The target was a GST N-terminal domain-containing protein with the sequence: MLELYHFESCPYCQKVRNKLEELDVSYVSHPSLQGSRNRERAKKLTAEVQFPLLVDTDRNVVMIESDDICKYLEEHYGKRKS

The starting binder was an antibody Fv with the sequence: VH: EVQLVESGGGLVQPKGSLKLSCAASGFTFSLRSMNWVRQAPGKGLEWVARIRTKPNNYVTYYADSVKDRFTISRDDSQSMLYLQMNNLKTEDTAMYYCVRGRFDYWGQGTSVTVSS VL: DIQMTQSPASLSASVGETVTITCRASGNNVDDVAWFQQKQGKSPQLLVYNTNNLADGVPSRFSGSGSGTQYSLKINSLQPEDFGSYYCQHLSRMPLTFGGGTKLEIK

Co-folded model of the target and the binder:
């Protein structure tokens, strides 16, 4: 299960959302505006919270950094080999 | 306060070796990709190498100018980034910066001079 | 590899003027460009990320723009503290190359 902690005005979050759309990958969206429940929940997932934050429960992964997240998604959830 | 402190620079002869270190503090080092960037005296910036995080299997990337001579590595338990530089050339003379993944924080640099 | 051709190489302007520095990417699919300021004797500092977003603490007189192969950094109402060197960088794919730099001198 892929889960994304993000918010609409976040430019780095948009890079990850675009990658998920490109790869045709479903995920659970956790809107994480300042003061939200999801932001508080994200604070419990890592020692340092930055958005976007990706959780992959199938692989036991918690990640930040949109470029690293995009690379991870390509490697593990990309289209079949061409 | 994010801090990146480079060390290990110095004077070295051509074909020599040197290992640079970068001590990171003020952030969770293991969550972030890291880079080395260099600047020759009076010249522009040149990206040298990048290392990703554990979920990306610590994949590394190098500029062509240093490929097969330089090795970037990290120790997440000690929050340390390294650059092993082998077969050094005079063209490697530069200030070397430790740089956080999105290029948002830069160290003060450590100077490397490769001279006969 | 994507090369960033930055222009001009040097620029002289007066306090209060507006200046624009440009970078042209040698290939397509460049959508993540950063801009840096480097004052003499100091480390570079991030000004703009992801083409048009100001880094924290950067004055609003700085702005980034661009798409395709053309990218720009604009400095409105130039201040004495703005002199130094400026670099663009693409972060779209490896290698993460920088432009050649622009030296901005204040008259």
């Amino acid at each position: 299960m892929l889960e994304l902690y993000h918010f609409e005005s976040c430019p780095y979050c948009q890079k990850v959302r675009n990658k998920l759309e490109e790869l045709d990958v479903s995920y659970v969206s956790h809107p994480s505006l300042q003061g939200s429940r999801n932001r508080e929940r994200a604070k419990k997932l890592t020692a340092e919270v930055q958005f976007p934050l990706l959780v992959d429960t199938d692989r036991n992964v918690v990640m930040i950094e949109s470029d690293d997240i995009c690379k991870y998604l390509e490697e593990h959830y990309g289209k079949r080999k061409s | 306060e994010v801090q990146l402190v480079e060390s290990g620079g110095g004077l070295v002869q051509p074909k020599g070796s040197l290992k640079l270190s970068c001590a990171a503090s003020g952030f969770t080092f293991s969550l972030r990709s890291m880079n080395w960037v260099r600047q020759a005296p009076g010249k522009g910036l040149e990206w040298v190498a990048r290392i990703r995080t554990k979920p990306n299997n610590y994949v590394t990337y190098y500029a062509d100018s240093v490929k097969d001579r330089f090795t970037i590595s990290r120790d997440d338990s000690q929050s340390m980034l390294y650059l092993q530089m082998n077969n050094l050339k005079t063209e490697d003379t530069a200030m070397y910066y430790c740089v956080r993944g999105r290029f948002d924080y830069w160290g003060q640099g450590t100077s490397v001079t490769v001279s006969s | 590899d994507i090369q960033m051709t930055q222009s001009p190489a040097s620029l002289s302007a007066s306090v209060g003027e507006t200046v624009t520095i440009t970078c042209r990417a040698s290939g397509n699919n460049v959508d993540d460009v950063a801009w840096f300021q480097q004052k003499q004797g100091k480390s570079p500092q991030l000004l703009v990320y992801n083409t048009n977003n100001l880094a924290d603490g950067v004055p609003s007189r700085f702005s980034g723009s661009g798409s395709g192969t053309q990218y720009s950094l604009k400095i409105n109402s130039l201040q004495p503290e703005d002199f130094g060197s400026y670099y663009c960088q693409h972060l779209s794919r490896m290698p993460l190359t920088f432009g050649g730099g622009t030296k901005l001198e204040i008259k």

The site comprised an acidic patch (target E48, E65, D67 and D68), a hydrophobic surface (V61, M63, I64 and Y72) and a helical segment bearing P11, Y12 and K15. The heavy chain faced the first two regions and the light chain the third. Residues are numbered sequentially along each chain, not by an antibody convention. All structures and effects described here were computed, and none was checked by experiment. Each mutant was made from, and compared with, the best design up to that point, termed the template.

## Heavy-chain P55Q

With heavy-chain P55Q, the Fv was predicted to bind far worse. The CDR-H2 proline had rested against target V61, M63 and Y72, whereas the mutant could not be placed reliably. A flexible, polar glutamine probably suited this hydrophobic surface poorly, and the loop may also have needed proline's rigidity.

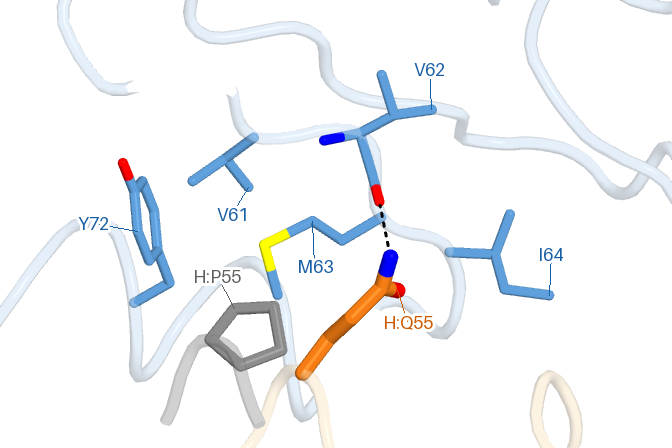
Heavy-chain P55Q near target V61, M63 and Y72, with the old side chain in gray, the new one in orange and target residues in blue. Here and below, any dashes link polar atoms that lie close in one sampled model; the discussion ignores those that don't recur across predictions.

## Heavy-chain T53I/R102K

Heavy-chain T53I/R102K was predicted to bind better and became the template. In CDR-H2, T53 had only grazed target D68, while isoleucine packed against both M63 and D68. In CDR-H3, lysine retained the packing on target Y12 and E65 but lost arginine's salt bridge to E65. Elsewhere, heavy-chain N57 gained a hydrogen bond to target E75, and heavy-chain R100 a salt bridge to E48. Added hydrophobic contact is a plausible cause, although neither mutation was made alone.

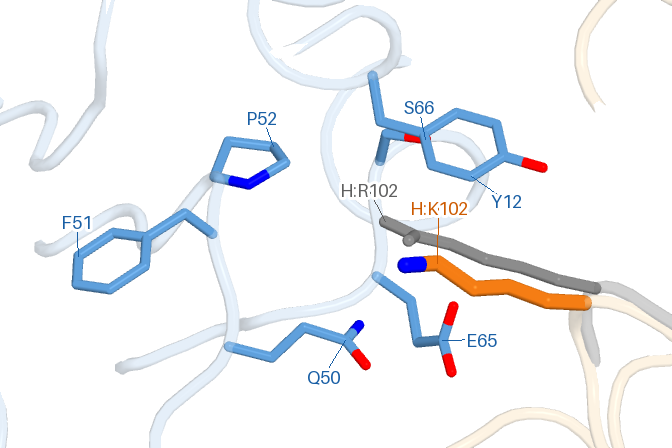
Heavy-chain R102K beside target Y12, Q50 and E65.

## Heavy-chain R52D with light-chain D32Q

Combining heavy-chain R52D with light-chain D32Q made predicted binding far worse, and no dependable complex emerged. Heavy-chain R52 had formed salt bridges with target D67 and D68, as had light-chain D32, in CDR-L1, with target K15. The mutant presumably suffered from placing an acid among acids, from losing the lysine's charged partner, or from both.

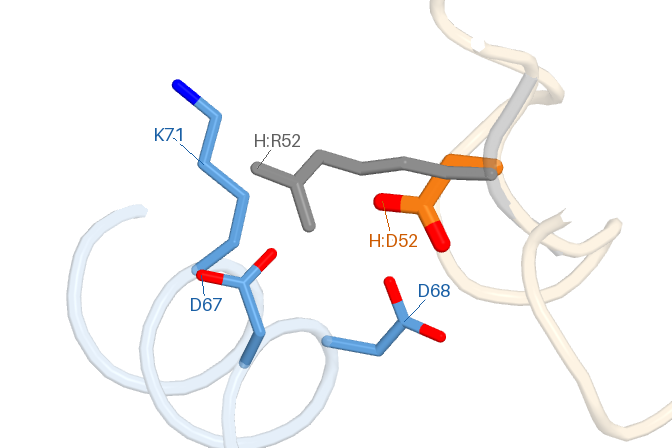
Heavy-chain R52D, superimposed on the template's pose, near target D67, D68 and K71.

## Heavy-chain I53H

The heavy-chain I53H mutant was predicted to bind worse. Histidine still lay against target D68 but no longer against M63, and heavy-chain P55 lost its packing on target Y72. The recently gained bonds from heavy-chain N57 and R100 also disappeared. An aliphatic side chain thus seemed a better neighbour for the methionine than a polar ring.

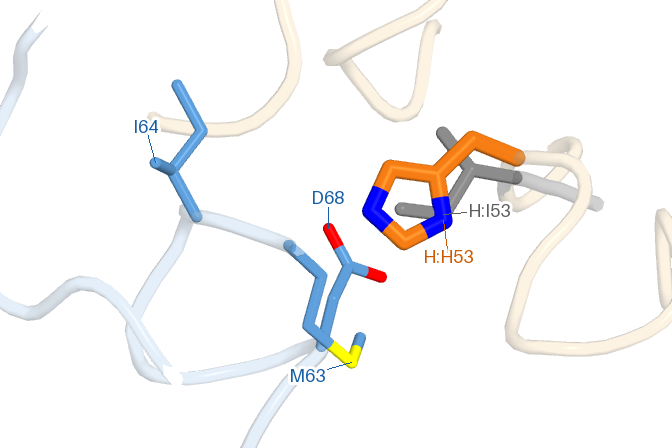
Heavy-chain I53H with target M63, I64 and D68.

## Light-chain N50Y

Light-chain N50Y improved predicted binding and was carried forward. The CDR-L2 asparagine had made only glancing contact with target P11, Y12 and K15, whereas tyrosine packed against P11 and Y12. Its broad ring probably covered these cyclic side chains more fully, outweighing the loss of the hydrogen bond between heavy-chain N57 and target E75.

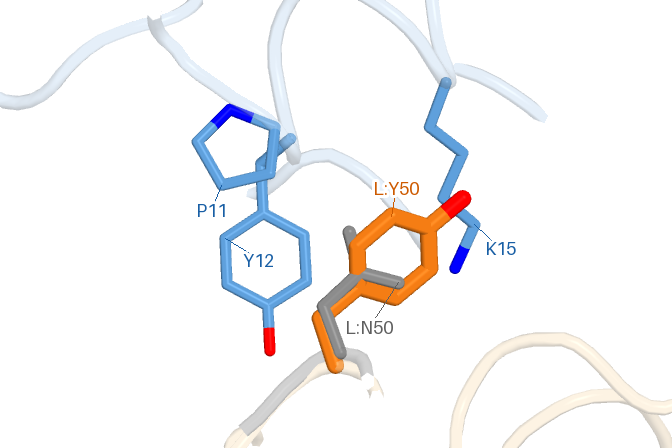
Light-chain N50Y next to target P11, Y12 and K15.

## Heavy-chain T28I

Heavy-chain T28I left predicted binding essentially unchanged and was not retained. This CDR-H1 position kept its backbone hydrogen bond to target E48, which needed no particular side chain. Isoleucine added packing against target A47 and E48, but covering this loop apparently offered little.

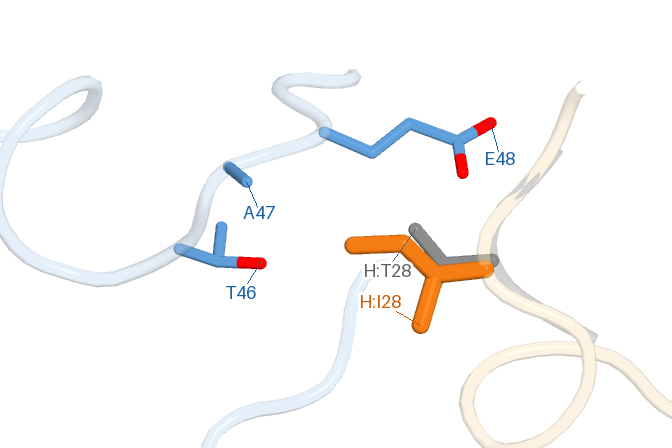
Heavy-chain T28I alongside target T46, A47 and E48.

## Heavy-chain N56T with light-chain L91K

The mutant carrying heavy-chain N56T and light-chain L91K was predicted to bind about as well as the template, which was kept. In CDR-H2, N56 had packed against target D68 and hydrogen-bonded to its backbone; threonine lay against K71 and Y72 instead. In CDR-L3, lysine brushed target Y12 and K15, where leucine had made no lasting contact, and light-chain D32 gained a hydrogen bond to Y12. Gains and losses may have cancelled.

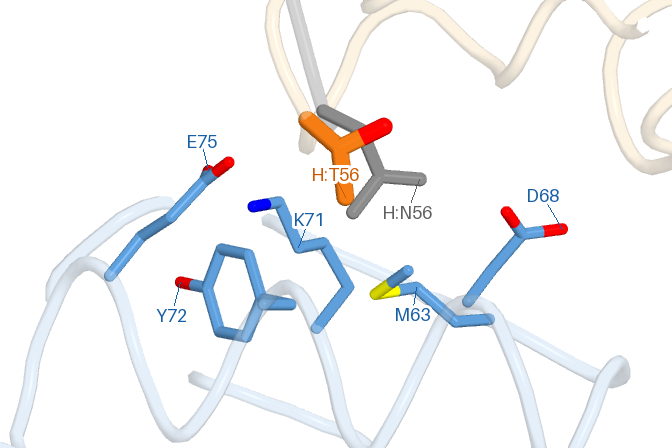
Heavy-chain N56T among target D68, K71 and Y72.

## Heavy-chain R32H with light-chain L91R

Predicted binding worsened with heavy-chain R32H and light-chain L91R. In CDR-H1, R32 had formed salt bridges with target E48 and E65 and a hydrogen bond with Q50; histidine offered only hydrogen bonds and packing to the glutamates. Light-chain R91 gained a hydrogen bond to target Y12 and light-chain N53 packed on P11, but light-chain Y50 lost its packing on Y12. Either that loss or the missing charge between the glutamates could explain the decline.

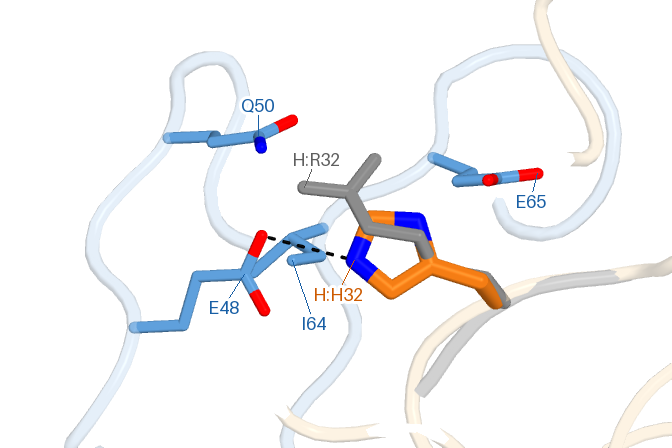
Heavy-chain R32H facing target E48, Q50 and E65.

## Heavy-chain N56I with light-chain L91P

Heavy-chain N56I with light-chain L91P made no appreciable difference to predicted binding, so the template stood. Isoleucine gave up the hydrogen bond to the target D68 backbone but extended its packing to K71 and Y72. Proline, like leucine, had no persistent target contact, although neighbouring light-chain S92 gained a hydrogen bond to target K15. Both positions again appeared tolerant.

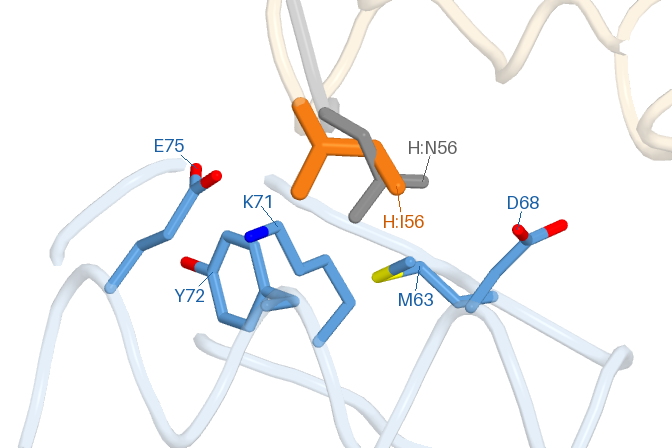
Heavy-chain N56I near target D68, K71 and Y72.

## Heavy-chain R32G/P55M

Heavy-chain R32G/P55M was predicted to bind far worse, with no credible binding orientation. Glycine removed the side chain that had bridged target E48 and E65, while methionine replaced the compact ring on target V61, M63 and Y72. Since both the acidic and hydrophobic regions were affected, the loss could not be assigned to either mutation.

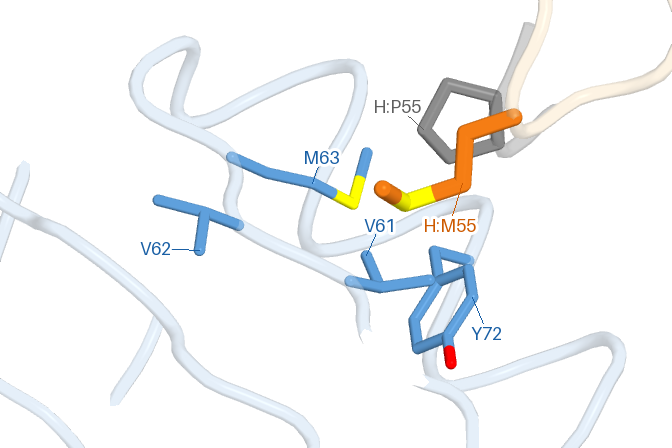
Heavy-chain P55M, overlaid on the template's pose, with target V61, M63 and Y72.

## Heavy-chain F27Y/S33Y

A large fall in predicted binding followed heavy-chain F27Y/S33Y, and the complex could not be modelled with confidence. Of these CDR-H1 residues, F27 had scarcely reached target E48, whereas S33 had hydrogen-bonded to D68. Crowding from a tyrosine in the small serine's place seemed the likelier cause, although F27Y might also have disturbed the loop.

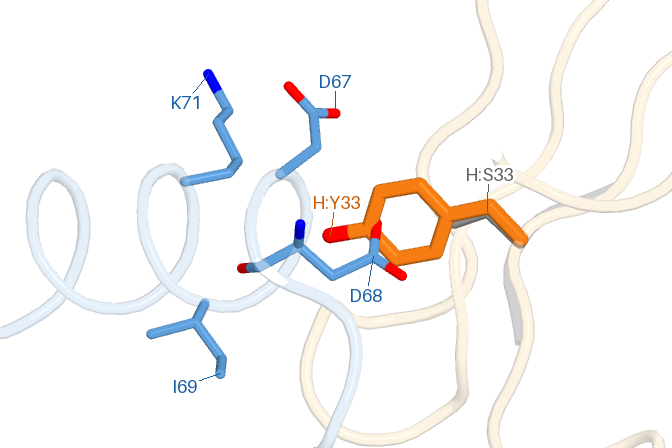
Heavy-chain S33Y, placed in the template's pose, beside target D67, D68 and K71.

## Heavy-chain R32K/N57F

The heavy-chain R32K/N57F mutant was predicted to bind worse. Lysine preserved arginine's interactions with target E48, Q50 and E65, and phenylalanine packed against target E75 and H76, where the CDR-H2 asparagine had no stable contact. Heavy-chain N56 exchanged packing on target D68 for a hydrogen bond to E75. These contacts did not readily explain the result.

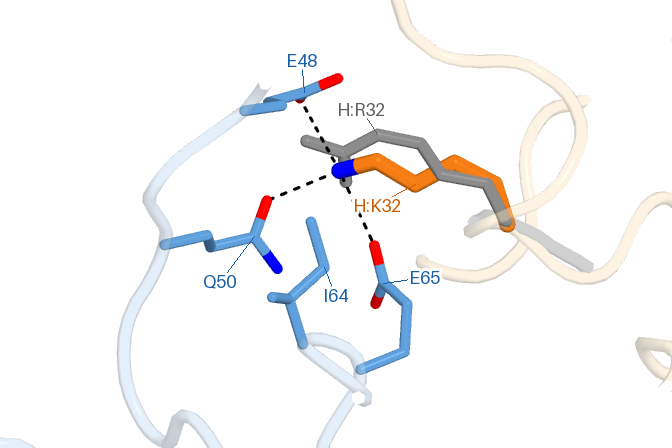
Heavy-chain R32K with target E48, Q50 and E65.

## Heavy-chain S33R/K102R

For heavy-chain S33R/K102R, binding was predicted to be far worse. R33 replaced serine's hydrogen bond with salt bridges to target E65, D67 and D68, while R102 regained its bridge to E65 and bonded to the target F51 backbone. However, heavy-chain R50 and R52 both lost their salt bridges to target D67. Because the starting design had accommodated R102, competition from R33 in an already arginine-rich region is a reasonable, though unproven, explanation.

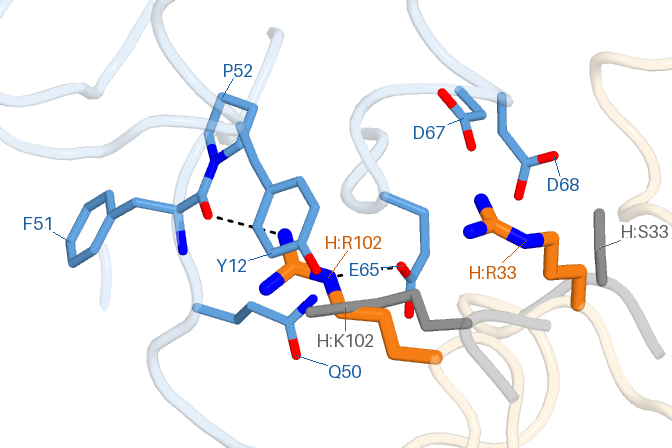
Heavy-chain S33R/K102R with target Y12, F51, E65, D67 and D68.

## Heavy-chain T28S/P55F

Heavy-chain T28S/P55F was predicted to bind far worse and yielded no trustworthy pose. Serine could in principle have kept threonine's backbone hydrogen bond to target E48, as isoleucine had. Suspicion therefore fell on phenylalanine, which was hydrophobic but perhaps too bulky to replace proline against target V61, M63 and Y72.

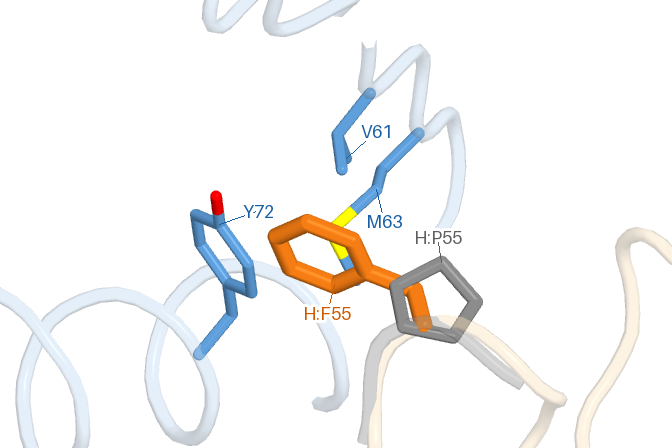
Heavy-chain P55F, superimposed on the template's pose, near target V61, M63 and Y72.

## Heavy-chain G101S with light-chain R93K

Together, heavy-chain G101S and light-chain R93K gave a mutant that was predicted to bind better and became the template. The CDR-H3 glycine had made no sustained contact, whereas serine packed against target E65 and hydrogen-bonded to it. Neither residue at light-chain position 93, in CDR-L3, engaged the target steadily. The contacts pointed to the serine, but its effect was not isolated.

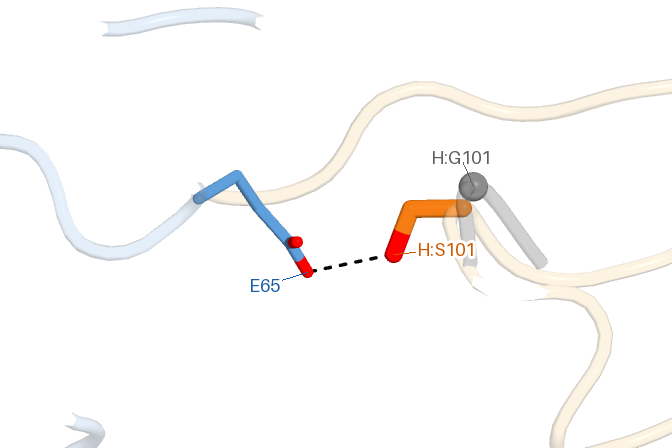
Heavy-chain G101S beside target E65.

## The resulting design

The best design combined heavy-chain T53I/G101S/R102K with light-chain N50Y/R93K. It was predicted to bind far better than the starting Fv, and its interface was modelled with confidence.

Its sequence was: VH: EVQLVESGGGLVQPKGSLKLSCAASGFTFSLRSMNWVRQAPGKGLEWVARIRIKPNNYVTYYADSVKDRFTISRDDSQSMLYLQMNNLKTEDTAMYYCVRSKFDYWGQGTSVTVSS VL: DIQMTQSPASLSASVGETVTITCRASGNNVDDVAWFQQKQGKSPQLLVYYTNNLADGVPSRFSGSGSGTQYSLKINSLQPEDFGSYYCQHLSKMPLTFGGGTKLEIK

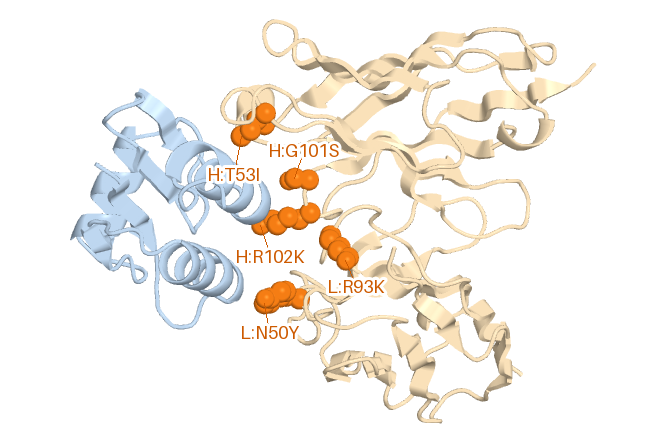
The whole final complex, with the target in pale blue, the binder in pale orange and side chains that differ from the start as orange spheres.

At the acidic patch, the predictions favored arginine at heavy-chain position 32, facing target E48 and E65, and at position 52, facing D67 and D68. These were accompanied by small hydrogen-bond donors, heavy-chain S33 and S101. The hydrophobic surface was best served by heavy-chain P55 and an aliphatic I53, and target P11 and Y12 by an aromatic ring at light-chain position 50. Heavy-chain positions 28 and 56 tolerated the substitutions tried without evident benefit.

The predictions argued against replacing heavy-chain P55, exchanging either of the two arginines, or putting a bulky residue at heavy-chain position 33, although most of this evidence came from paired mutations. Extra positive charge was not in itself enough: the models favored filling gaps around the existing salt bridges over crowding them.